# A nanobody against the helices and loops of a DUF1844 protein

This site on a bacterial DUF1844 domain-containing protein poses a problem of mixed chemistry. Its helices expose leucine and phenylalanine among small hydroxyl groups and acids, while the adjoining loops offer prolines, polar side chains and bare backbone. A binder has to cover the greasy parts without leaving the polar ones stripped of water and unpaired. The structures and binding effects described here all come from computation, not from measurement.

Target sequence: MTDQPTTIDFSTFIFSLGSSALIYLGATPNPQTQKMEKNLDAARQNIEILDLLKEKTKGNLTEDEQKLMDNLLHSLRMNYVEAKNKEETKK

Starting nanobody: QVQLQESGGGLVQAGGSLRLSCTTSGFIDFIYALSWFRQAPGEEREFVGAIRVLRSTTDYADSVKGRFTISRDNAKNTFYLQMNSLKTEDTAVYYCAALLVPHLNVSRPEQYQYWGQGTQVTVSS

A model of the two together, with the target as the first chain:
């Protein structure tokens, strides 16, 4: 037994969106291309999608799902502000 | 960025036990899976085992199943490899690695973005 099947669920779905945002923040390379694909507008768009999902699922998340959503959004927002500040000071 | 630091390697006699630790820092909220790989001289990196963070599900290579156990301490941002009934064939440099993107197969080293420096485990007869 080398791997167990991964169940596709809401937590895995929002984790994937967070991973995409992290790639666009330039914080980790894209594993498919092995390249940094920094794009702050795309990162912000993914964060806004997570915000929309949080609103549309209000009152309908398990405790673990809610904790993950909140942690991802907090971490992504902080990284976005940091990445934006670095862009503005590079001159 | 994720930083990984292994510790706990050393020399041990066959049949003995050893516990490796891997401390994580940085973008730890984005870690999907944490894995142990090992590499003997002249060999490719070999999958040892992994833990998926969301449900703490573990996977092990057949060669170590029943002898090795992965666990995690979220308060310390540390995960462990408990190695029991060690064999000389277990001699290798052991690496911890972090995967930040969900993937069905966590046993492939090319999927991991972040790696520790490695810790030597030597099992003498």
């Amino acid at each position: 037994m080398t791997d167990q099947p991964t169940t596709i669920d809401f937590s895995t779905f929002i984790f994937s969106l967070g991973s995409s945002a992290l790639i666009y923040l330039g914080a980790t390379p894209n594993p498919q291309t092995q390249k940094m694909e920094k794009n702050l507008d795309a990162a912000r768009q993914n964060i806004e999608i997570l915000d929309l999902l949080k609103e549309k699922t209000k009152g309908n998340l398990t405790e673990d799902e809610q904790k993950l959503m909140d942690n991802l959004l907090h971490s992504l927002r902080m990284n976005y502000v940091e990445a934006k500040n670095k862009e503005e000071t590079k001159k | 960025q994720v930083q990984l630091q292994e510790s706990g390697g050393g020399l041990v006699q066959a049949g003995g036990s050893l516990r490796l630790s891997c401390t994580t820092s940085g973008f730890i909220d984005f870690i999907y899976a944490l894995s142990w790989f090992r590499q003997a001289p002249g060999e490719e990196r070999e999958f040892v085992g992994a833990i998926r963070v969301l449900r703490s599900t573990t996977d092990y290579a057949d060669s170590v199943k029943g002898r090795f156990t992965i666990s995690r301490d979220n308060a310390k941002n540390t995960f462990y490899l408990q190695m029991n009934s060690l064999k000389t064939e277990d001699t290798a440099v052991y690496y911890c690695a972090a995967l930040l993107v969900p993937h069905l197969n966590v046993s492939r080293p090319e999927q991991y973005q972040y790696w520790g420096q490695g810790t030597q485990v030597t099992v003498s007869s």

Residues are numbered sequentially along each chain, not by an antibody scheme. Each mutant is made from and compared with the reference, the best design so far, which is initially the starting nanobody.

## The binding loops and their helical and loop partners

The first mutant changes isoleucine 31 to valine and tyrosine 32 to histidine in CDR1, where Tyr32 rests against the target's Phe15 and Ile31 only grazes it. The pair is predicted to destabilize the complex. No reliable binding pose emerges, so although smaller side chains may cover Phe15 less well, neither replacement can be blamed alone.

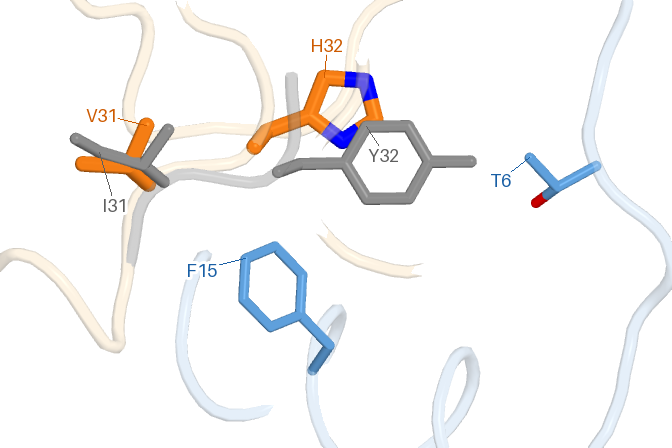
Isoleucine 31 to valine and tyrosine 32 to histidine, with old side chains gray, new ones orange, and target Thr6 and Phe15 blue. In every panel, a dashed line is a polar contact in that particular model; a bond that most other predictions lack is treated as absent in the text.

Changing tyrosine 32 to arginine alters the same contact with target Phe15 by itself. This too is computed to be destabilizing, and the nanobody cannot be placed with confidence. A flexible, charged side chain is probably a poor substitute for an aromatic ring against phenylalanine.

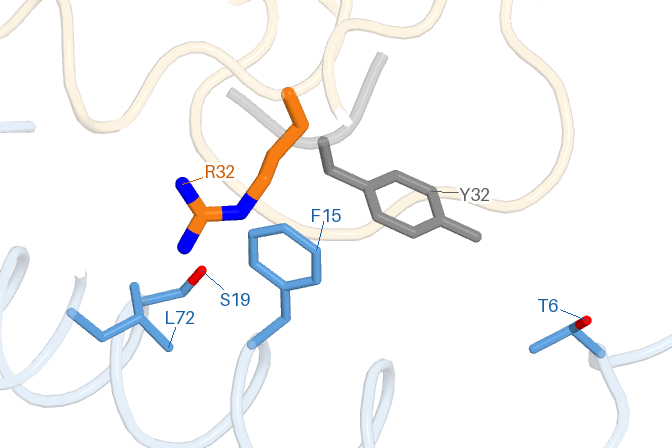
Tyrosine 32 to arginine, with target Thr6, Phe15, Ser19 and Leu72.

In CDR3, tyrosine 114 to threonine replaces a ring that lies on target Thr28 and hydrogen bonds to it and to the Ala27 backbone. Predicted stability is essentially unchanged. Thr114 makes no lasting contact with the target, which suggests that the tyrosine's interactions bring little net benefit.

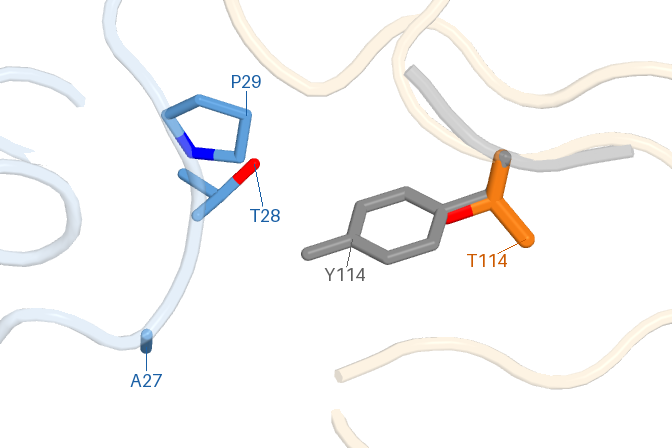
Tyrosine 114 to threonine beside target Ala27, Thr28 and Pro29.

Valine 53 to alanine trims a CDR2 residue that has no persistent target contact. The modelled complex is about as stable as before. Alanine does not engage the target either, so there is presumably little at stake.

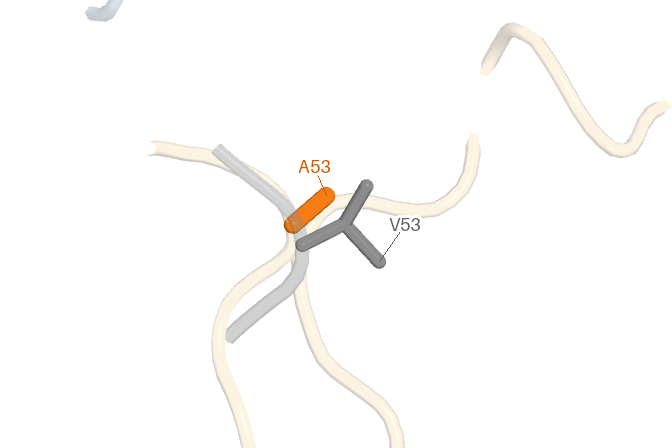
Valine 53 to alanine, with no target residue near enough to draw.

Back in CDR1, phenylalanine 30 to proline replaces a ring nestled among the target's Leu22, Leu72, Ser75 and Leu76. The prediction is a destabilized complex, with no trustworthy pose to inspect. Proline probably cannot fill this largely hydrophobic patch, and it may also distort the loop.

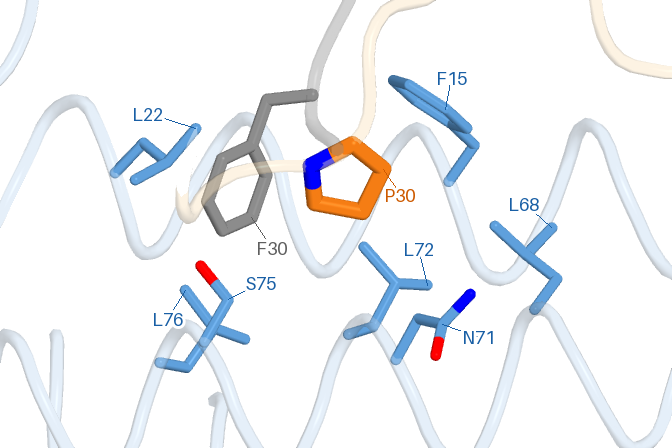
Phenylalanine 30 to proline among target residues including Leu22, Leu72, Ser75 and Leu76.

The next mutant takes leucine 100 to proline in CDR3, where the leucine leans on target Thr28 and its backbone hydrogen bonds to Ser19. The computed effect is neutral. Proline keeps the backbone bond, but neither it nor binder Tyr114 packs against Thr28. Elsewhere, binder Phe27 trades target Ala27 for Ser75, Phe30 reaches target Gly18, and Arg52 forms a salt bridge with target Asp3. These gains and losses may cancel.

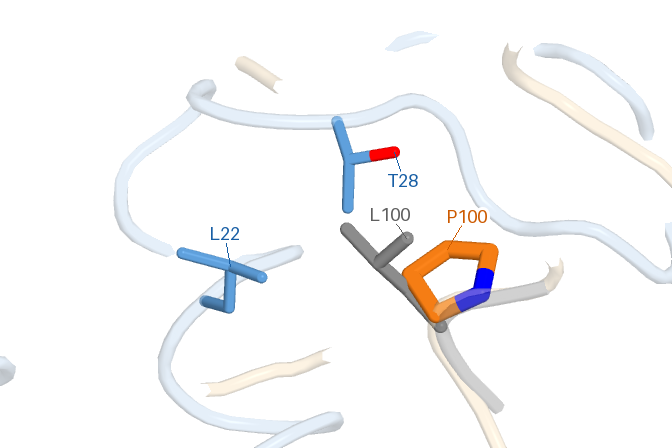
Leucine 100 to proline, with target Leu22 and Thr28.

Arginine 52 to histidine shortens a CDR2 side chain that only brushes the target's Gln4 and Thr6. It is predicted neither to stabilize nor to destabilize the complex. Histidine finds no steady partner, and the arginine's glancing contacts seem dispensable in this reference.

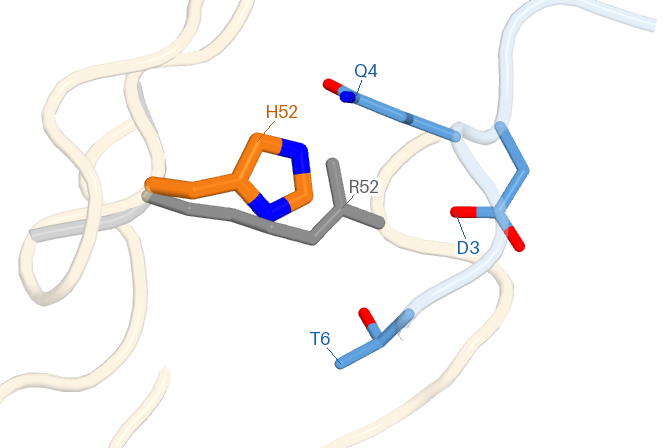
Arginine 52 to histidine near target Asp3, Gln4 and Thr6.

Valine 101 to serine puts a hydroxyl where CDR3 sits against target Pro31. Again, predicted stability holds level. Ser101 just reaches target Ser19, and binder Pro102 comes off target Phe15. Possibly in compensation, binder His103 hydrogen bonds to target Ser16 and Phe30 meets target Gly18.

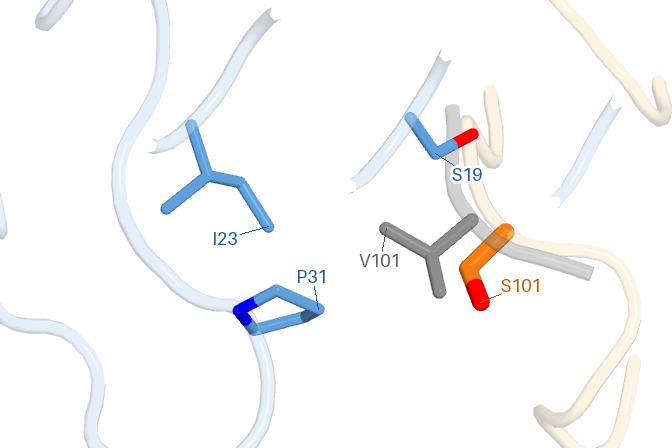
Valine 101 to serine, with target Ser19, Ile23 and Pro31.

Valine 106 to lysine adds a charge at a CDR3 position with no regular hold on the target. The mutant is computed to be on a par with the reference. Lysine merely skims target Thr6 and forms no salt bridge, so its charge apparently goes unused.

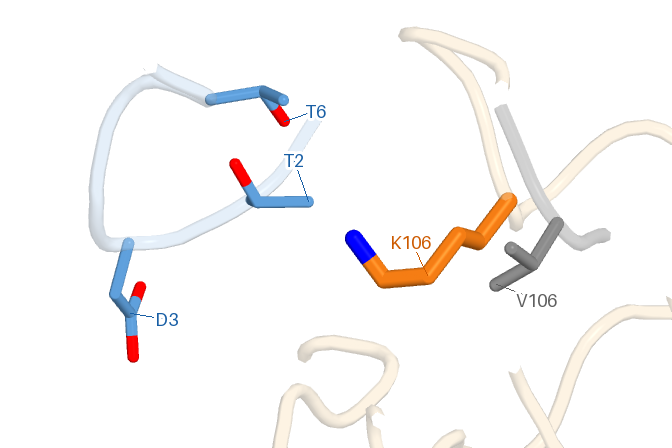
Valine 106 to lysine near target Thr2, Asp3 and Thr6.

Isoleucine 31 to phenylalanine comes together with glutamine 113 to asparagine. Both original residues make only marginal contact, Ile31 with target Phe15 and Gln113 with target Thr28, Pro29 and Pro31. The combination is predicted to destabilize the complex and leaves the pose uncertain. Position 31 has now changed in two unfavorable mutants, but never alone, so its role is unresolved. The starting nanobody remains the reference.

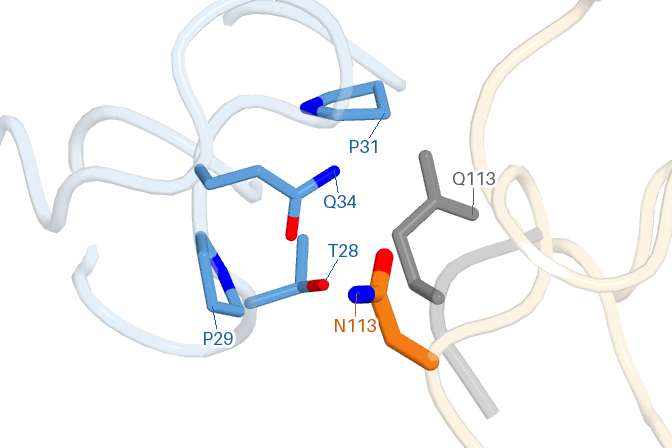
Glutamine 113 to asparagine, with target Thr28, Pro29, Pro31 and Gln34.

## The helical face around target Phe15 and Ser75

In CDR2, leucine 54 to tyrosine replaces an aliphatic side chain lying against target Phe15. This is predicted to stabilize the complex, and the mutant becomes the reference. Tyr54 keeps Phe15, extends to target Ser11 and hydrogen bonds to Thr12, although the backbone bond from binder Leu100 to target Ser19 is lost. A ring tipped with a hydroxyl plausibly suits a phenylalanine with polar neighbors.

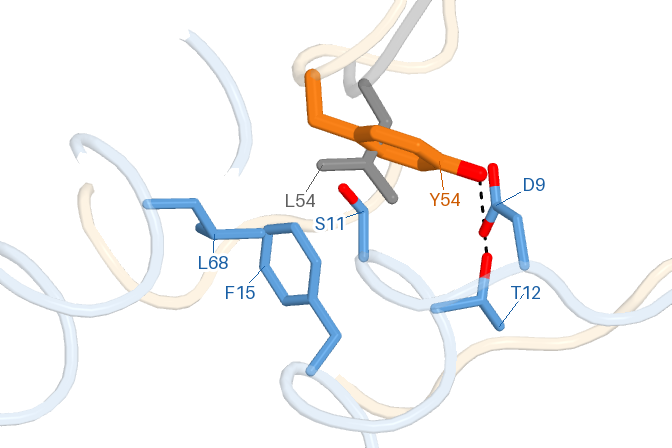
Leucine 54 to tyrosine, with target residues including Ser11, Thr12 and Phe15.

On that background come aspartate 29 to glutamate and valine 101 to threonine. Asp29 hydrogen bonds to target Ser75, while Val101 contacts target Pro31. Together the replacements stabilize the modelled complex, and both are carried forward. Glu29 keeps the bond and also packs against Ser75, and Thr101 hydrogen bonds to target Ser19. Binder Phe30 and Arg52 pick up target Gly18 and Thr6, respectively. Longer reach at 29 or a hydroxyl on a valine-like shape at 101 could each help, but their effects cannot be separated.

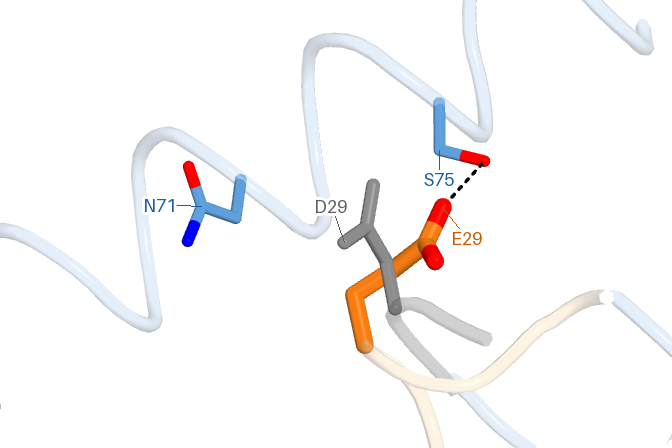
Aspartate 29 to glutamate beside target Asn71 and Ser75.

Tyrosine 54 to leucine restores the starting residue where the ring now lies against target Phe15 and Leu68. The reversal is predicted to destabilize the complex, so Tyr54 stays. Leucine touches both residues and Ser11 as well, and binder Leu100 regains its bond to target Ser19, while binder Tyr32 loses target Thr12. These contacts do not readily explain the result. Because Tyr54 lacks its earlier Thr12 bond in this reference, its advantage may lie in the broad aromatic surface.

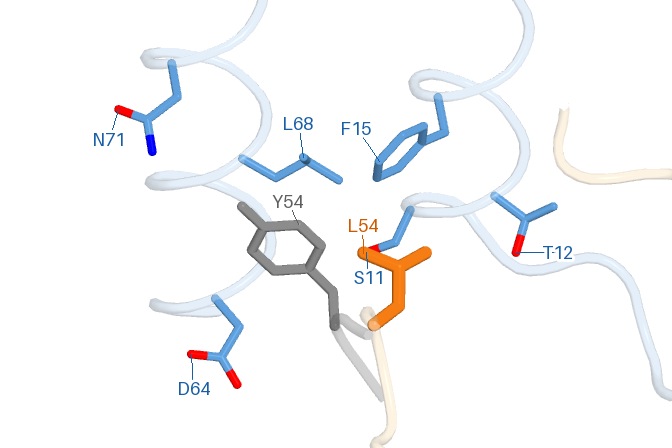
Tyrosine 54 to leucine, with target residues including Ser11, Phe15 and Leu68.

Glutamate 29 to glutamine neutralizes the side chain that lies along target Ser75 and hydrogen bonds to it. The computed complex is destabilized, and Glu29 is retained. Glutamine makes the same contacts, while binder Phe30 loses target Gly18 and the bond from binder Leu100 to target Ser19 returns. Since the two side chains are so alike in shape, the charge may matter, perhaps because a carboxylate accepts a stronger hydrogen bond.

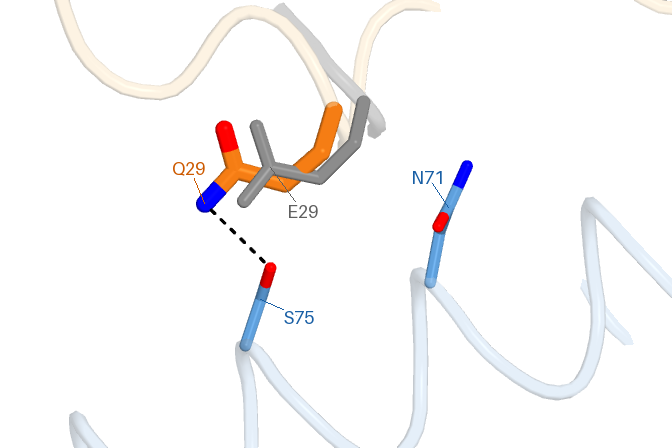
Glutamate 29 to glutamine beside target Asn71 and Ser75.

## The target's Thr28 loop and N-terminal segment

Tyrosine 114 to histidine puts a smaller ring where the tyrosine both rests on and hydrogen bonds to target Thr28. The replacement is predicted to stabilize the complex and joins the reference. His114 preserves both interactions. Binder Leu100 now meets Thr28, Thr101 meets target Pro31, and Glu110 gains a backbone hydrogen bond to target Gln34. Lost are a backbone bond between binder Gln1 and target Ala27, and binder Tyr32's contact with target Thr12. Threonine was neutral here in an earlier background, so histidine may be compact enough to let CDR3 settle while still reaching Thr28.

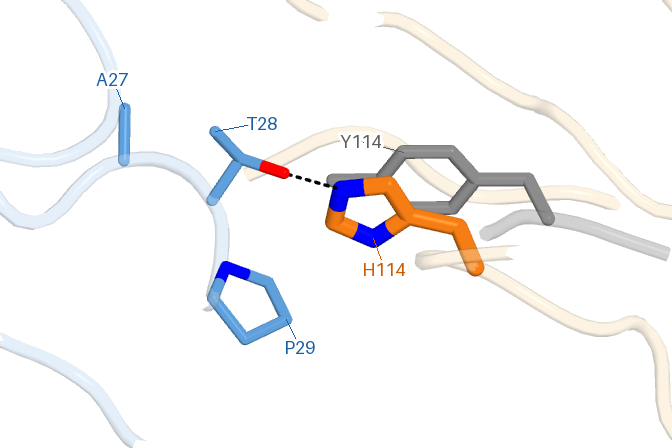
Tyrosine 114 to histidine beside target Ala27, Thr28 and Pro29.

Asparagine 105 to phenylalanine enlarges a CDR3 residue that scarcely reaches target Asp3. A stabilized complex is predicted, making this mutant the reference. Phe105 lies along the target's Asp3, Gln4 and Pro5. Its neighbor Leu104 now contacts Pro5 and hydrogen bonds through its backbone to target Thr6, including a main-chain pairing. The ring probably gives the N-terminal segment a surface to lie on, helping to align the two backbones.

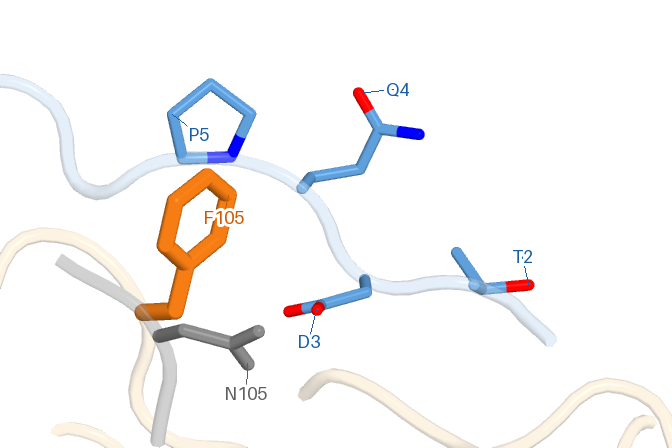
Asparagine 105 to phenylalanine, with target Thr2, Asp3, Gln4 and Pro5.

Arginine 55 to glutamine is paired with serine 107 to threonine. Arg55 forms a salt bridge with target Asp9, and Ser107 hydrogen bonds to target Asp3. The pair is predicted to destabilize the complex, and neither is kept. Gln55 hydrogen bonds to target Ser11 instead, while Thr107 keeps the Asp3 bond and adds packing there. The lost salt bridge is the likelier cause, though no mutant isolates it.

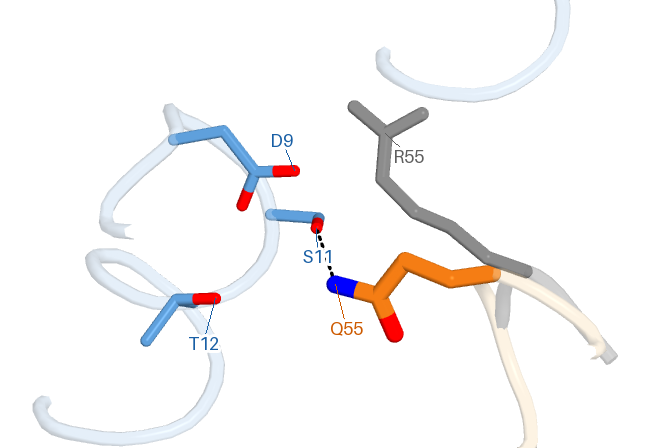
Arginine 55 to glutamine near target Asp9, Ser11 and Thr12.

## The whole interface

The best design carries Glu29, Tyr54, Thr101, Phe105 and His114. It is predicted to form a far more stable complex than the starting nanobody, with a confidently modelled interface.

Final nanobody: QVQLQESGGGLVQAGGSLRLSCTTSGFIEFIYALSWFRQAPGEEREFVGAIRVYRSTTDYADSVKGRFTISRDNAKNTFYLQMNSLKTEDTAVYYCAALLTPHLFVSRPEQYQHWGQGTQVTVSS

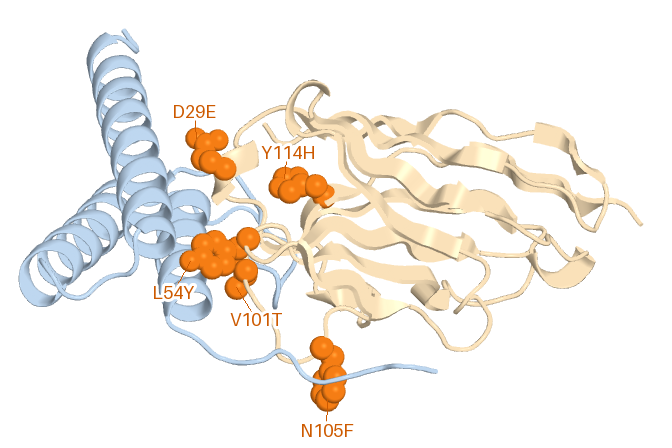
The whole final complex, with the target pale blue, the binder pale orange, and side chains that differ from the start as orange spheres.

On the helices, the predictions favor aromatic side chains: binder Phe30 among target Leu22, Leu72 and Leu76, and binder Tyr32 and Tyr54 against target Phe15. In the final model, Tyr54 also hydrogen bonds to the backbone of target Glu65. Charged residues border this core, with glutamate preferred over glutamine at binder position 29, facing target Ser75, and probably arginine at 55, facing target Asp9.

Along the target's loops, the predictions favor phenylalanine at binder position 105, with the Leu104 backbone paired to target Thr6, and histidine at 114 against target Thr28. Binder Thr101 fits between target Ser19 and Pro31, though its separate contribution is unknown.

The replacements to avoid are proline at binder position 30, arginine at 32, glutamine at 29 and a return to leucine at 54, while changes at 31 and 55 call for caution. Those tried at 52, 53 and 106, where the starting side chains hardly engage the target, make little predicted difference.